User: The target is a bulb-type lectin domain-containing protein from Clupeocephala.

Target sequence: MSRNYMSKFDEMRKGDYLMSNNHEWKACFQEDGNFVIYGWKPMWNSDTAGQRDAHRLCMQDDCNFVMYKRDNKMMWQTKCSASGGFKMCRMWLRNDGTMVVERDGEEVWSSAQSKGFKQ

Starting nanobody: QWQLVESGGGLVQAGGSLRLSCTASGFTFSIFLIGWYRQTAGNEREWVALITSSDSTGYADSVKGRFTISRDNAKNTVYLQMNSLKPEDTAVYYCTALRFTDDGDEINYWGQGTPVTVSS

This is the structural model for those sequences.
């Protein structure tokens, strides 16, 4: 059963996906390097298609959600990092098709307001 | 075997109203995302409206404020109330049902379509 979240230190590789609990939405890290939320149509994407060096998506312990190239250079991020004073970070795909990053249960980034930031 | 059957299409004058119905059988309708698409000759299908399994709704900008989607799970039926119809709403209207399997594969059922003609 596919999960709807990534805890801190979790990573995705190309071909991996998350699925909302209601099974209506799927967030895919694609072979072309794009990260795309699908529902009845593609609803959101990171605008990283064509990046053959894209390698992993990481939910980091600083609460930043980051795409790295094979050489470990950052290529895209949510820019929601924090330096401390919290216990948990989680990214998850909600039943309304939005992806959010939470820090101690508070939303600090949302796909509804951001495409993230290419480097 | 699953079915989606649209009904309620027809000929109507501009400014008029129609109510389309989509009735499902052979699957658990209430857990699917249900949508309406439309297609004119020679064009790609255009999304019109959706309703989620939790009854949240969405509409294309071209129909927002004029069309209303609703769901009756007891009857396995979704409705599209179309008001203030315009000639550009003329199309074949398709009901769709979407869900992803546990393995990540898409289930995407389509009806056969119901034609709507809006005369000037």
């Amino acid at each position: 059963m596919s999960r709807n979240y990534m805890s801190k230190f979790d990573e995705m590789r190309k071909g991996d996906y998350l699925m909302s609990n209601n099974h209506e939405w799927k967030a895919c890290f694609q072979e072309d390097g794009n990260f795309v939320i699908y529902g009845w149509k593609p609803m959101w994407n990171s605008d990283t298609a064509g990046q053959r060096d894209a390698h992993r998506l990481c939910m980091q312990d600083d609460c930043n959600f980051v795409m790295y190239k094979r050489d470990n250079k950052m290529m895209w991020q949510t820019k929601c990092s924090a330096s401390g004073g919290f216990k948990m970070c989680r990214m998850w795909l909600r039943n309304d098709g939005t992806m959010v990053v939470e820090r101690d249960g508070e939303e600090v980034w949302s796909s509804a307001q951001s495409k993230g930031f290419k480097q | 075997q699953w079915q989606l059957v649209e009904s309620g299409g027809g000929l109507v004058q501009a400014g008029g109203s129609l109510r389309l119905s989509c009735t499902a059988s052979g699957f658990t309708f209430s857990i699917f995302l249900i949508g309406w698409y439309r297609q004119t000759a020679g064009n790609e299908r255009e999304w019109v409206a959706l309703i989620t399994s939790s009854d949240s709704t969405g509409y294309a900008d071209s129909v927002k404020g004029r069309f209303t989607i609703s769901r009756d799970n007891a009857k396995n039926t979704v409705y599209l109330q179309m008001n203030s119809l315009k000639p550009e709403d003329t199309a074949v209207y398709y009901c769709t049902a979407l869900r992803f399997t546990d393995d990540g594969d898409e289930i995407n059922y389509w009806g056969q379509g119901t034609p709507v003609t809006v005369s000037s």

Advisor: All structures and binding outcomes here are computed predictions, not measurements.

User: With each chain numbered sequentially, is binding preserved if the nanobody takes arginine 99 to asparagine and aspartate 102 to valine?

Advisor: No, predicted binding is reduced. In the starting CDR3, Arg99 hydrogen-bonds to the backbone of target Asn22 and rests against His23. Binder Asp102 bonds to that histidine and, through its backbone, to target Ser2. The variant cannot be placed reliably, so neither edit can be singled out. The starting design remains the current lead.

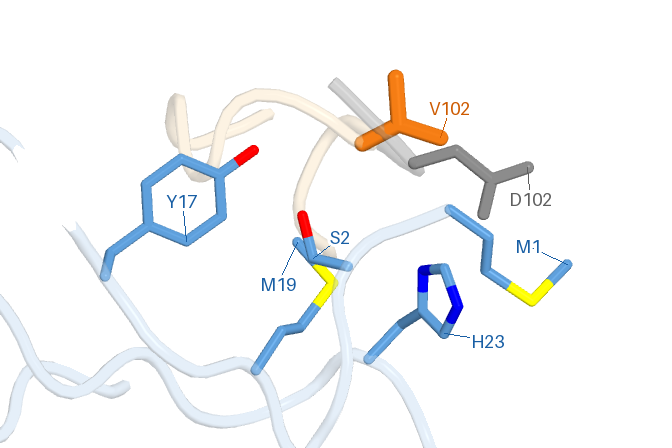
Aspartate 102 to valine, overlaid on the earlier pose, with the old side chain gray, the new one orange and target residues including Ser2 and His23 blue. These views use one predicted model apiece and draw its polar contacts as dashes; the text counts only contacts that most of the models share.

User: Estimate whether serine 54 to aspartate with asparagine 108 to glutamine improves, impairs or maintains binding.

Advisor: It likely improves predicted binding. Neither original residue keeps contact with the target. Asp54 in CDR2 now hydrogen-bonds to target Asn22 and Asn95, whose amides suit a carboxylate, while Gln108 in CDR3 grazes target Trp40. Binder Leu50 and Thr52 settle against target Trp25, and framework Tyr37 trades its bond to the Trp40 backbone for packing. The new polar contacts plausibly help, though the edits share the credit. This becomes the current lead.

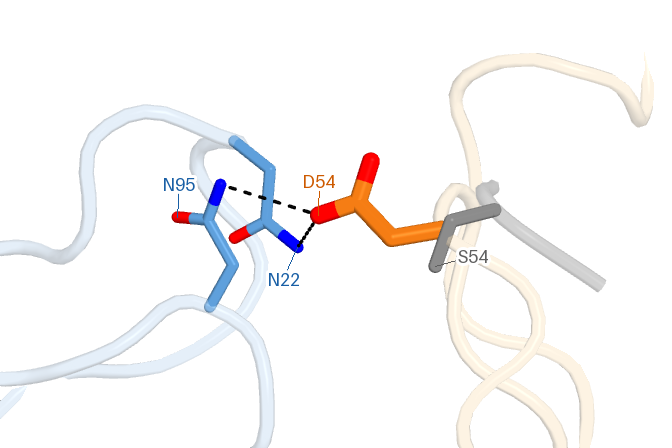
Serine 54 to aspartate, with target Asn22 and Asn95.

User: Would leucine 33 to alanine with aspartate 55 to glycine tighten or loosen the grip?

Advisor: Tighten it, by prediction. Leu33 in CDR1 lies against target Glu24, Trp25 and Trp40, and alanine still reaches Glu24 and Trp40. Position 55 in CDR2 has no lasting contact before or after, and binder Asp54 loses its bond to target Asn22. The contacts do not explain the gain; alanine may relieve crowding, or glycine may relax the loop. Both edits carry forward.

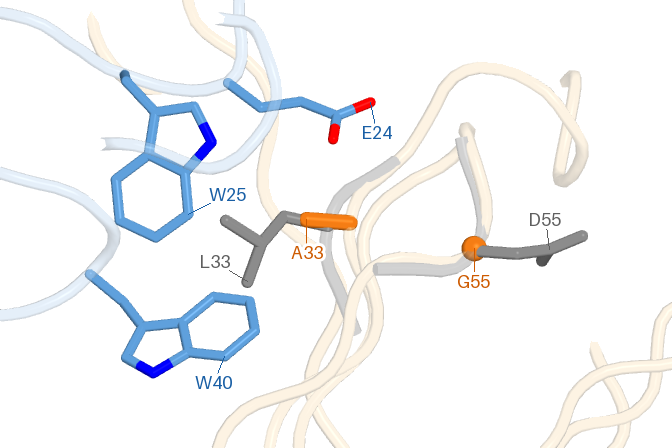
Leucine 33 to alanine and aspartate 55 to glycine, with target Glu24, Trp25 and Trp40.

User: I need a binder at least as good as the current lead. Does alanine 33 to methionine clear that bar?

Advisor: No, it is predicted to fall short. Methionine keeps alanine's contacts with target Glu24 and Trp40 and adds Trp25 and Gly39. Touching more of the target need not mean fitting better, and the longer side chain may crowd this spot. Ala33 stays.

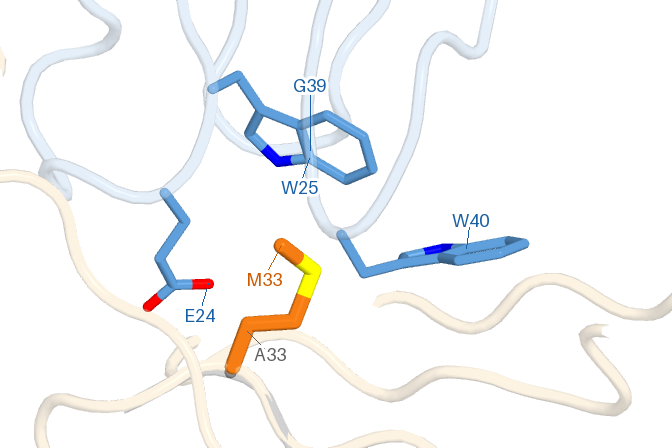
Alanine 33 to methionine, with target Glu24, Trp25, Gly39 and Trp40.

User: Does serine 56 to lysine with arginine 99 to serine make a weaker binder or a stronger one?

Advisor: A much weaker one, as modelled. In the current lead, Ser56 in CDR2 sits against target Asp96, and Arg99 engages target Asn22 and His23. Lysine might seem a natural partner for aspartate, but no dependable pose emerges to support that pairing. Losing the arginine may matter, though the edits are not separated. Neither is kept.

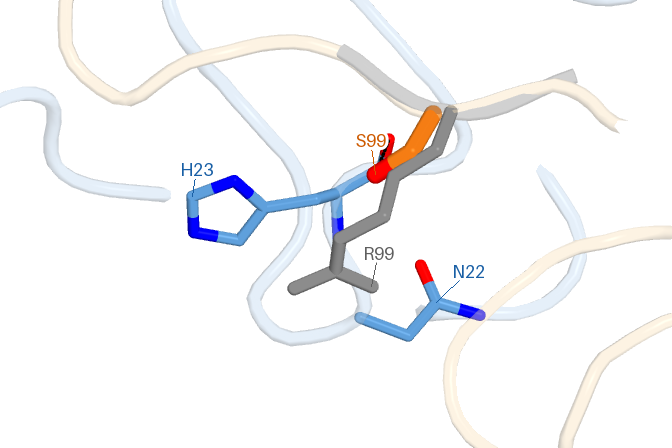
Arginine 99 to serine, with target Asn22 and His23.

User: Verdict on isoleucine 34 to methionine?

Advisor: Beneficial, in the prediction. This CDR1 residue only brushes target Trp40 with either side chain, so the contacts leave the gain unexplained. Unbranched, flexible methionine might settle better within the nanobody and help position its neighbours. Met34 joins the current lead.

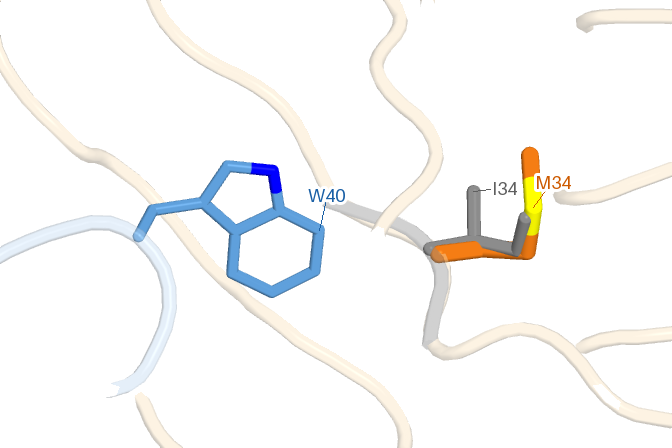
Isoleucine 34 to methionine, with target Trp40.

User: Is binding preserved with alanine 33 to lysine?

Advisor: No, predicted binding is greatly reduced. Alanine fits against target Glu24 and Trp40, whereas the lysine variant finds no convincing placement. Despite the nearby glutamate, a long, charged side chain probably costs too much in space and lost hydration. Ala33 is retained.

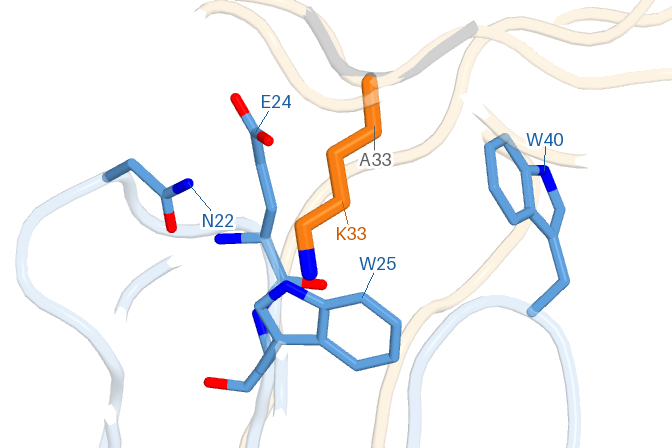
Alanine 33 to lysine, overlaid on the earlier pose, with target Asn22, Glu24, Trp25 and Trp40.

User: Estimate the effect of alanine 33 to leucine with serine 56 to arginine.

Advisor: It likely impairs predicted binding severely. Leu33 touches target Glu24 and Trp40 as alanine does, and Arg56, like serine, lies against target Asp96 without a salt bridge. Elsewhere, binder Leu50 and Thr52 lose target Trp25, framework Trp47 shifts from target Met43 to Trp40, and the binder's Asp102 backbone bonds to target Ser2. The added bulk may shift the whole interface, but either edit could be responsible. Both are dropped.

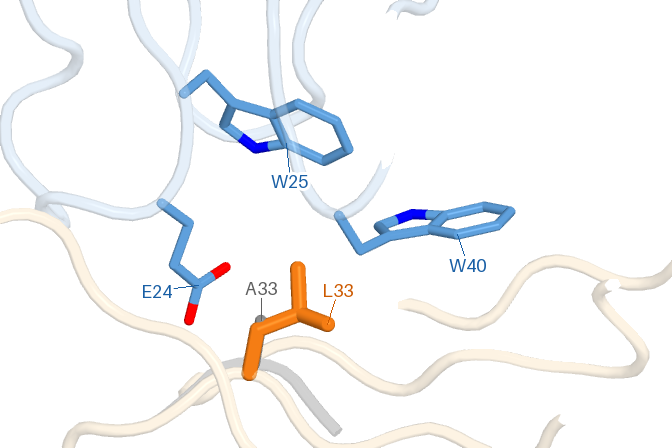
Alanine 33 to leucine, with target Glu24, Trp25 and Trp40.

User: Would glycine 104 to aspartate tighten or loosen the grip?

Advisor: Loosen it considerably, by prediction. The backbone of Gly104 in CDR3 hydrogen-bonds to target Tyr17 and Lys26. Aspartate instead leans on that tyrosine and forms a salt bridge with the lysine, while binder Asp103 also loses its backbone bond to Tyr17. Glycine probably permits a loop shape worth more than the new charge pair, and it stays.

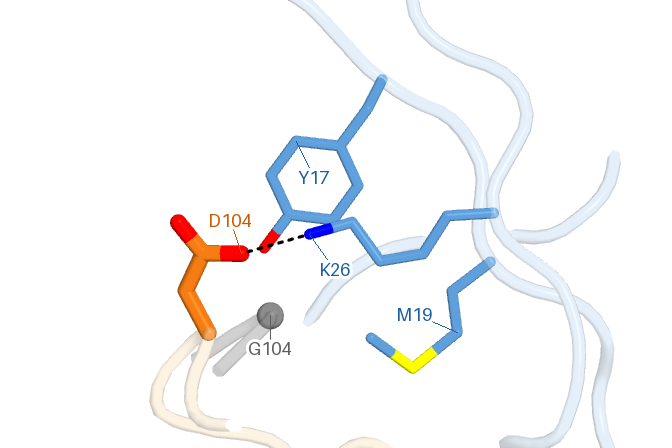
Glycine 104 to aspartate, with target Tyr17, Met19 and Lys26.

User: Does phenylalanine 100 to glutamine at least match the current lead?

Advisor: No, it is predicted to fall far short. Phe100 in CDR3 nestles among target Met19, His23, Glu24, Trp25 and Lys26, with its backbone hydrogen-bonded to His23. With glutamine, the binding arrangement becomes uncertain. A flexible polar amide presumably cannot replace the ring's broad packing surface, which points to Phe100 as an anchor. The edit is discarded.

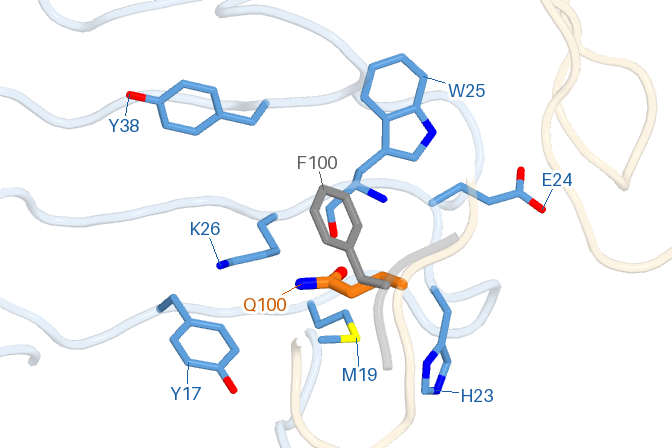
Phenylalanine 100 to glutamine, overlaid on the earlier pose, with target residues including Met19, His23, Glu24, Trp25 and Lys26.

User: Can you tell me whether threonine 96 to tryptophan weakens or strengthens the binder?

Advisor: It is expected to weaken it greatly. Thr96 in CDR3 both packs against target Trp40 and hydrogen-bonds to it; tryptophan keeps only the packing. Binder Ala33 loses Trp40, and framework Trp47 moves onto it from target Lys41 and Met43. The large ring seems to disturb the fit as well as removing a useful hydroxyl. Thr96 stays.

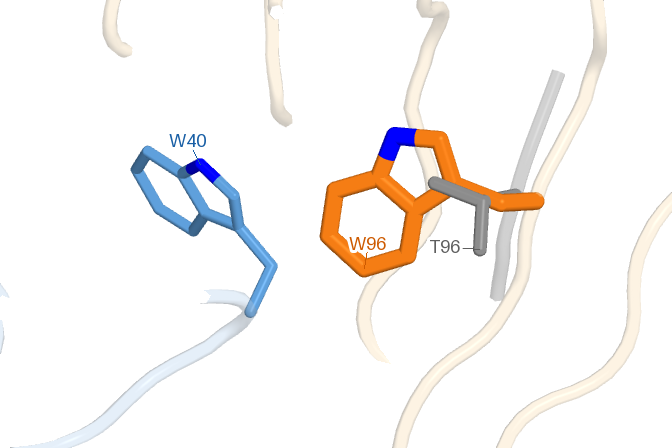
Threonine 96 to tryptophan, with target Trp40.

User: Verdict on serine 53 to valine with glutamine 108 to isoleucine?

Advisor: Strongly detrimental, as computed. Ser53 in CDR2 hydrogen-bonds to target Glu24 through both backbone and side chain, and Gln108 rests on target Trp40 in the current lead. Valine has no hydroxyl to offer the carboxylate, a plausible cost, but the variant lacks a trustworthy pose and isoleucine may contribute too. Neither edit carries forward.

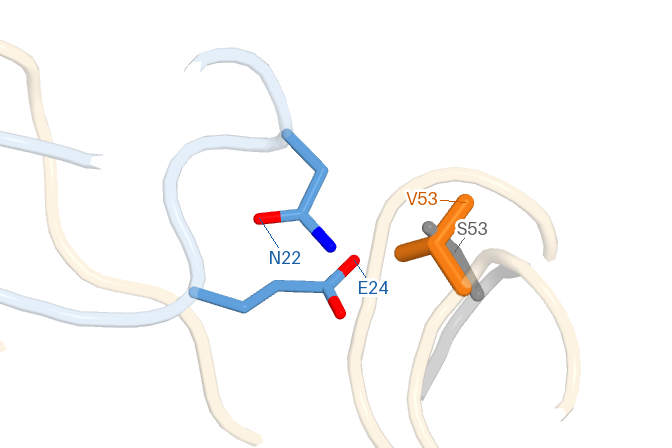
Serine 53 to valine, overlaid on the earlier pose, with target Asn22 and Glu24.

User: Is binding preserved with glycine 35 to glutamate and arginine 99 to lysine?

Advisor: No, predicted binding drops sharply. Gly35 in CDR1 lies just within reach of target Trp40, so glutamate could push bulk and charge toward that ring. Lysine keeps Arg99's charge but lacks its flat guanidinium group, which may matter at target Asn22 and His23. With paired edits and no reliable placement, both explanations are tentative. The current lead stands.

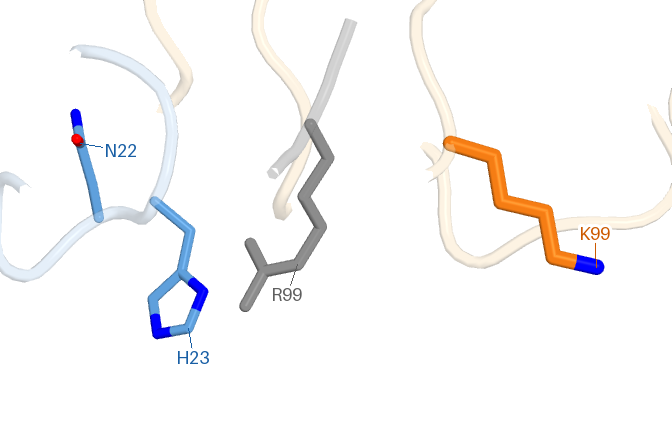
Arginine 99 to lysine, overlaid on the earlier pose, with target Asn22 and His23.

User: Estimate whether alanine 33 to asparagine with glutamine 108 to glutamate improves, impairs or maintains binding.

Advisor: It likely impairs predicted binding by a wide margin. Both original residues lie against target Trp40, and Ala33 also meets target Glu24. The new contacts are unresolved, but a larger polar group and a negative charge may each suit this aromatic patch poorly. Neither edit is adopted.

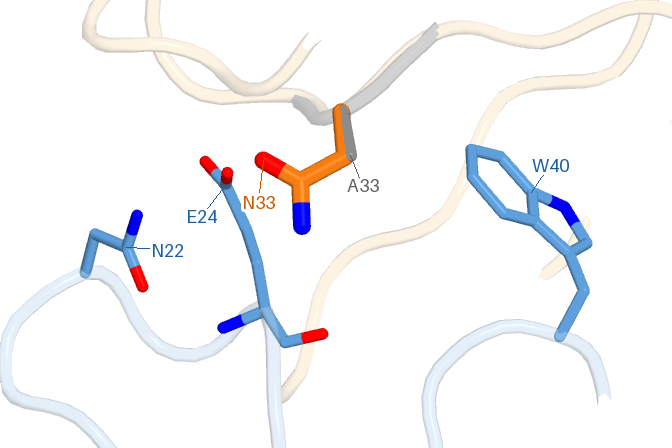
Alanine 33 to asparagine, overlaid on the earlier pose, with target Asn22, Glu24 and Trp40.

User: Would aspartate 102 to serine tighten or loosen the grip?

Advisor: Neither, likely: predicted binding is about the same. Asp102 in CDR3 hydrogen-bonds to target His23, while serine only skims target Met1, Ser2, Tyr17 and His23. That bond therefore appears dispensable, perhaps because water can satisfy the same groups. The current lead keeps Asp102.

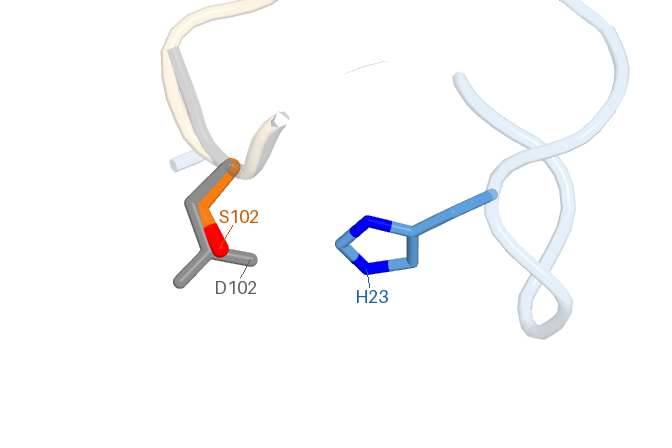
Aspartate 102 to serine, with target His23.

User: Is the design with leucine 98 to serine and threonine 101 to leucine at least as good as the current lead?

Advisor: No, it falls far below in the prediction. In CDR3, Leu98 covers target Gly39 and Trp40, while Thr101 only grazes target Met19 and His23. The variant has no well-defined pose. Serine probably gives up valuable nonpolar packing, although the new leucine's effect cannot be separated. Both edits are left behind.

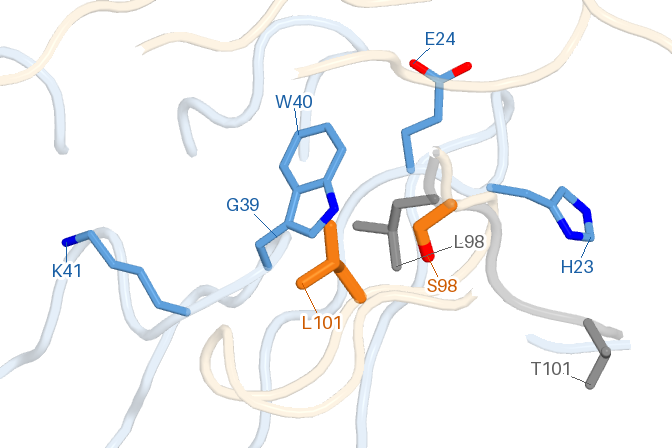
Leucine 98 to serine and threonine 101 to leucine, overlaid on the earlier pose, with target residues including His23, Gly39 and Trp40.

User: Does aspartate 102 to tyrosine make this binder weaker or stronger?

Advisor: Weaker, as modelled. Tyrosine replaces the hydrogen bond to target His23 with packing against it. Since serine loses that bond at no evident cost, the ring's bulk or reduced polarity is the likelier problem. Asp102 stays.

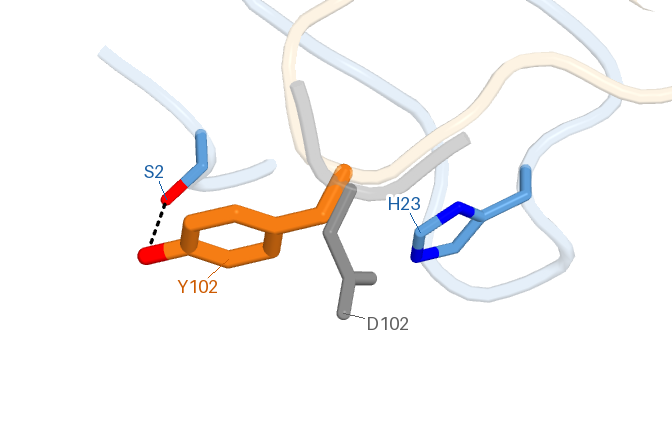
Aspartate 102 to tyrosine, with target Ser2 and His23.

User: Which design is best overall, and what does this target want from a binder?

Advisor: The current lead is best, carrying leucine 33 to alanine, isoleucine 34 to methionine, serine 54 to aspartate, aspartate 55 to glycine and asparagine 108 to glutamine. It is predicted to bind far better than the start, with moderate confidence in the modelled interface.

Final nanobody: QWQLVESGGGLVQAGGSLRLSCTASGFTFSIFAMGWYRQTAGNEREWVALITSDGSTGYADSVKGRFTISRDNAKNTVYLQMNSLKPEDTAVYYCTALRFTDDGDEIQYWGQGTPVTVSS

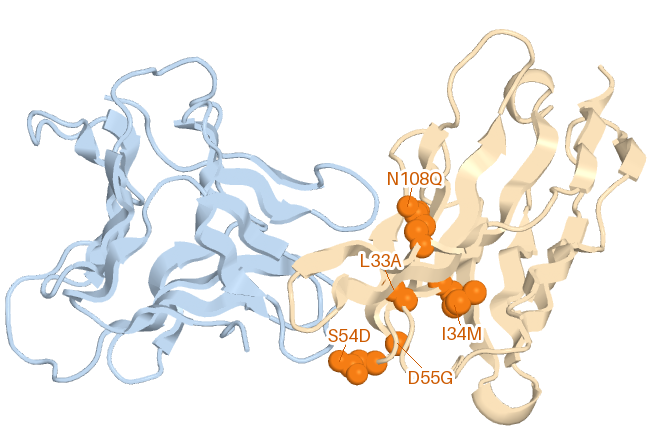
The whole final complex, with the target pale blue, the binder pale orange and side chains that differ from the start as orange spheres.

The predictions favor a close, uncrowded fit around target Trp40, supplied by binder Ala33, Tyr37, Leu50, Thr96, Leu98 and Gln108, with Leu50 and Thr52 against target Trp25. They prefer a small side chain at binder position 33, methionine over isoleucine at 34 and a compact, hydrogen-bonding one at 96.

Along the target's His23 loop and neighbouring strands, they favor an aromatic anchor at binder position 100 and glycine at 104 for backbone bonding. Paired edits suggest, less firmly, keeping Arg99 for target Asn22 and His23, Ser53 for target Glu24, Asp54 for target Asn95 and nonpolar Leu98 for target Trp40. Binder position 102 accepts either aspartate or serine.

The predictions argue against bulk at binder positions 33, 96 and 102, and against adding a charge merely because an opposite one lies nearby on the target.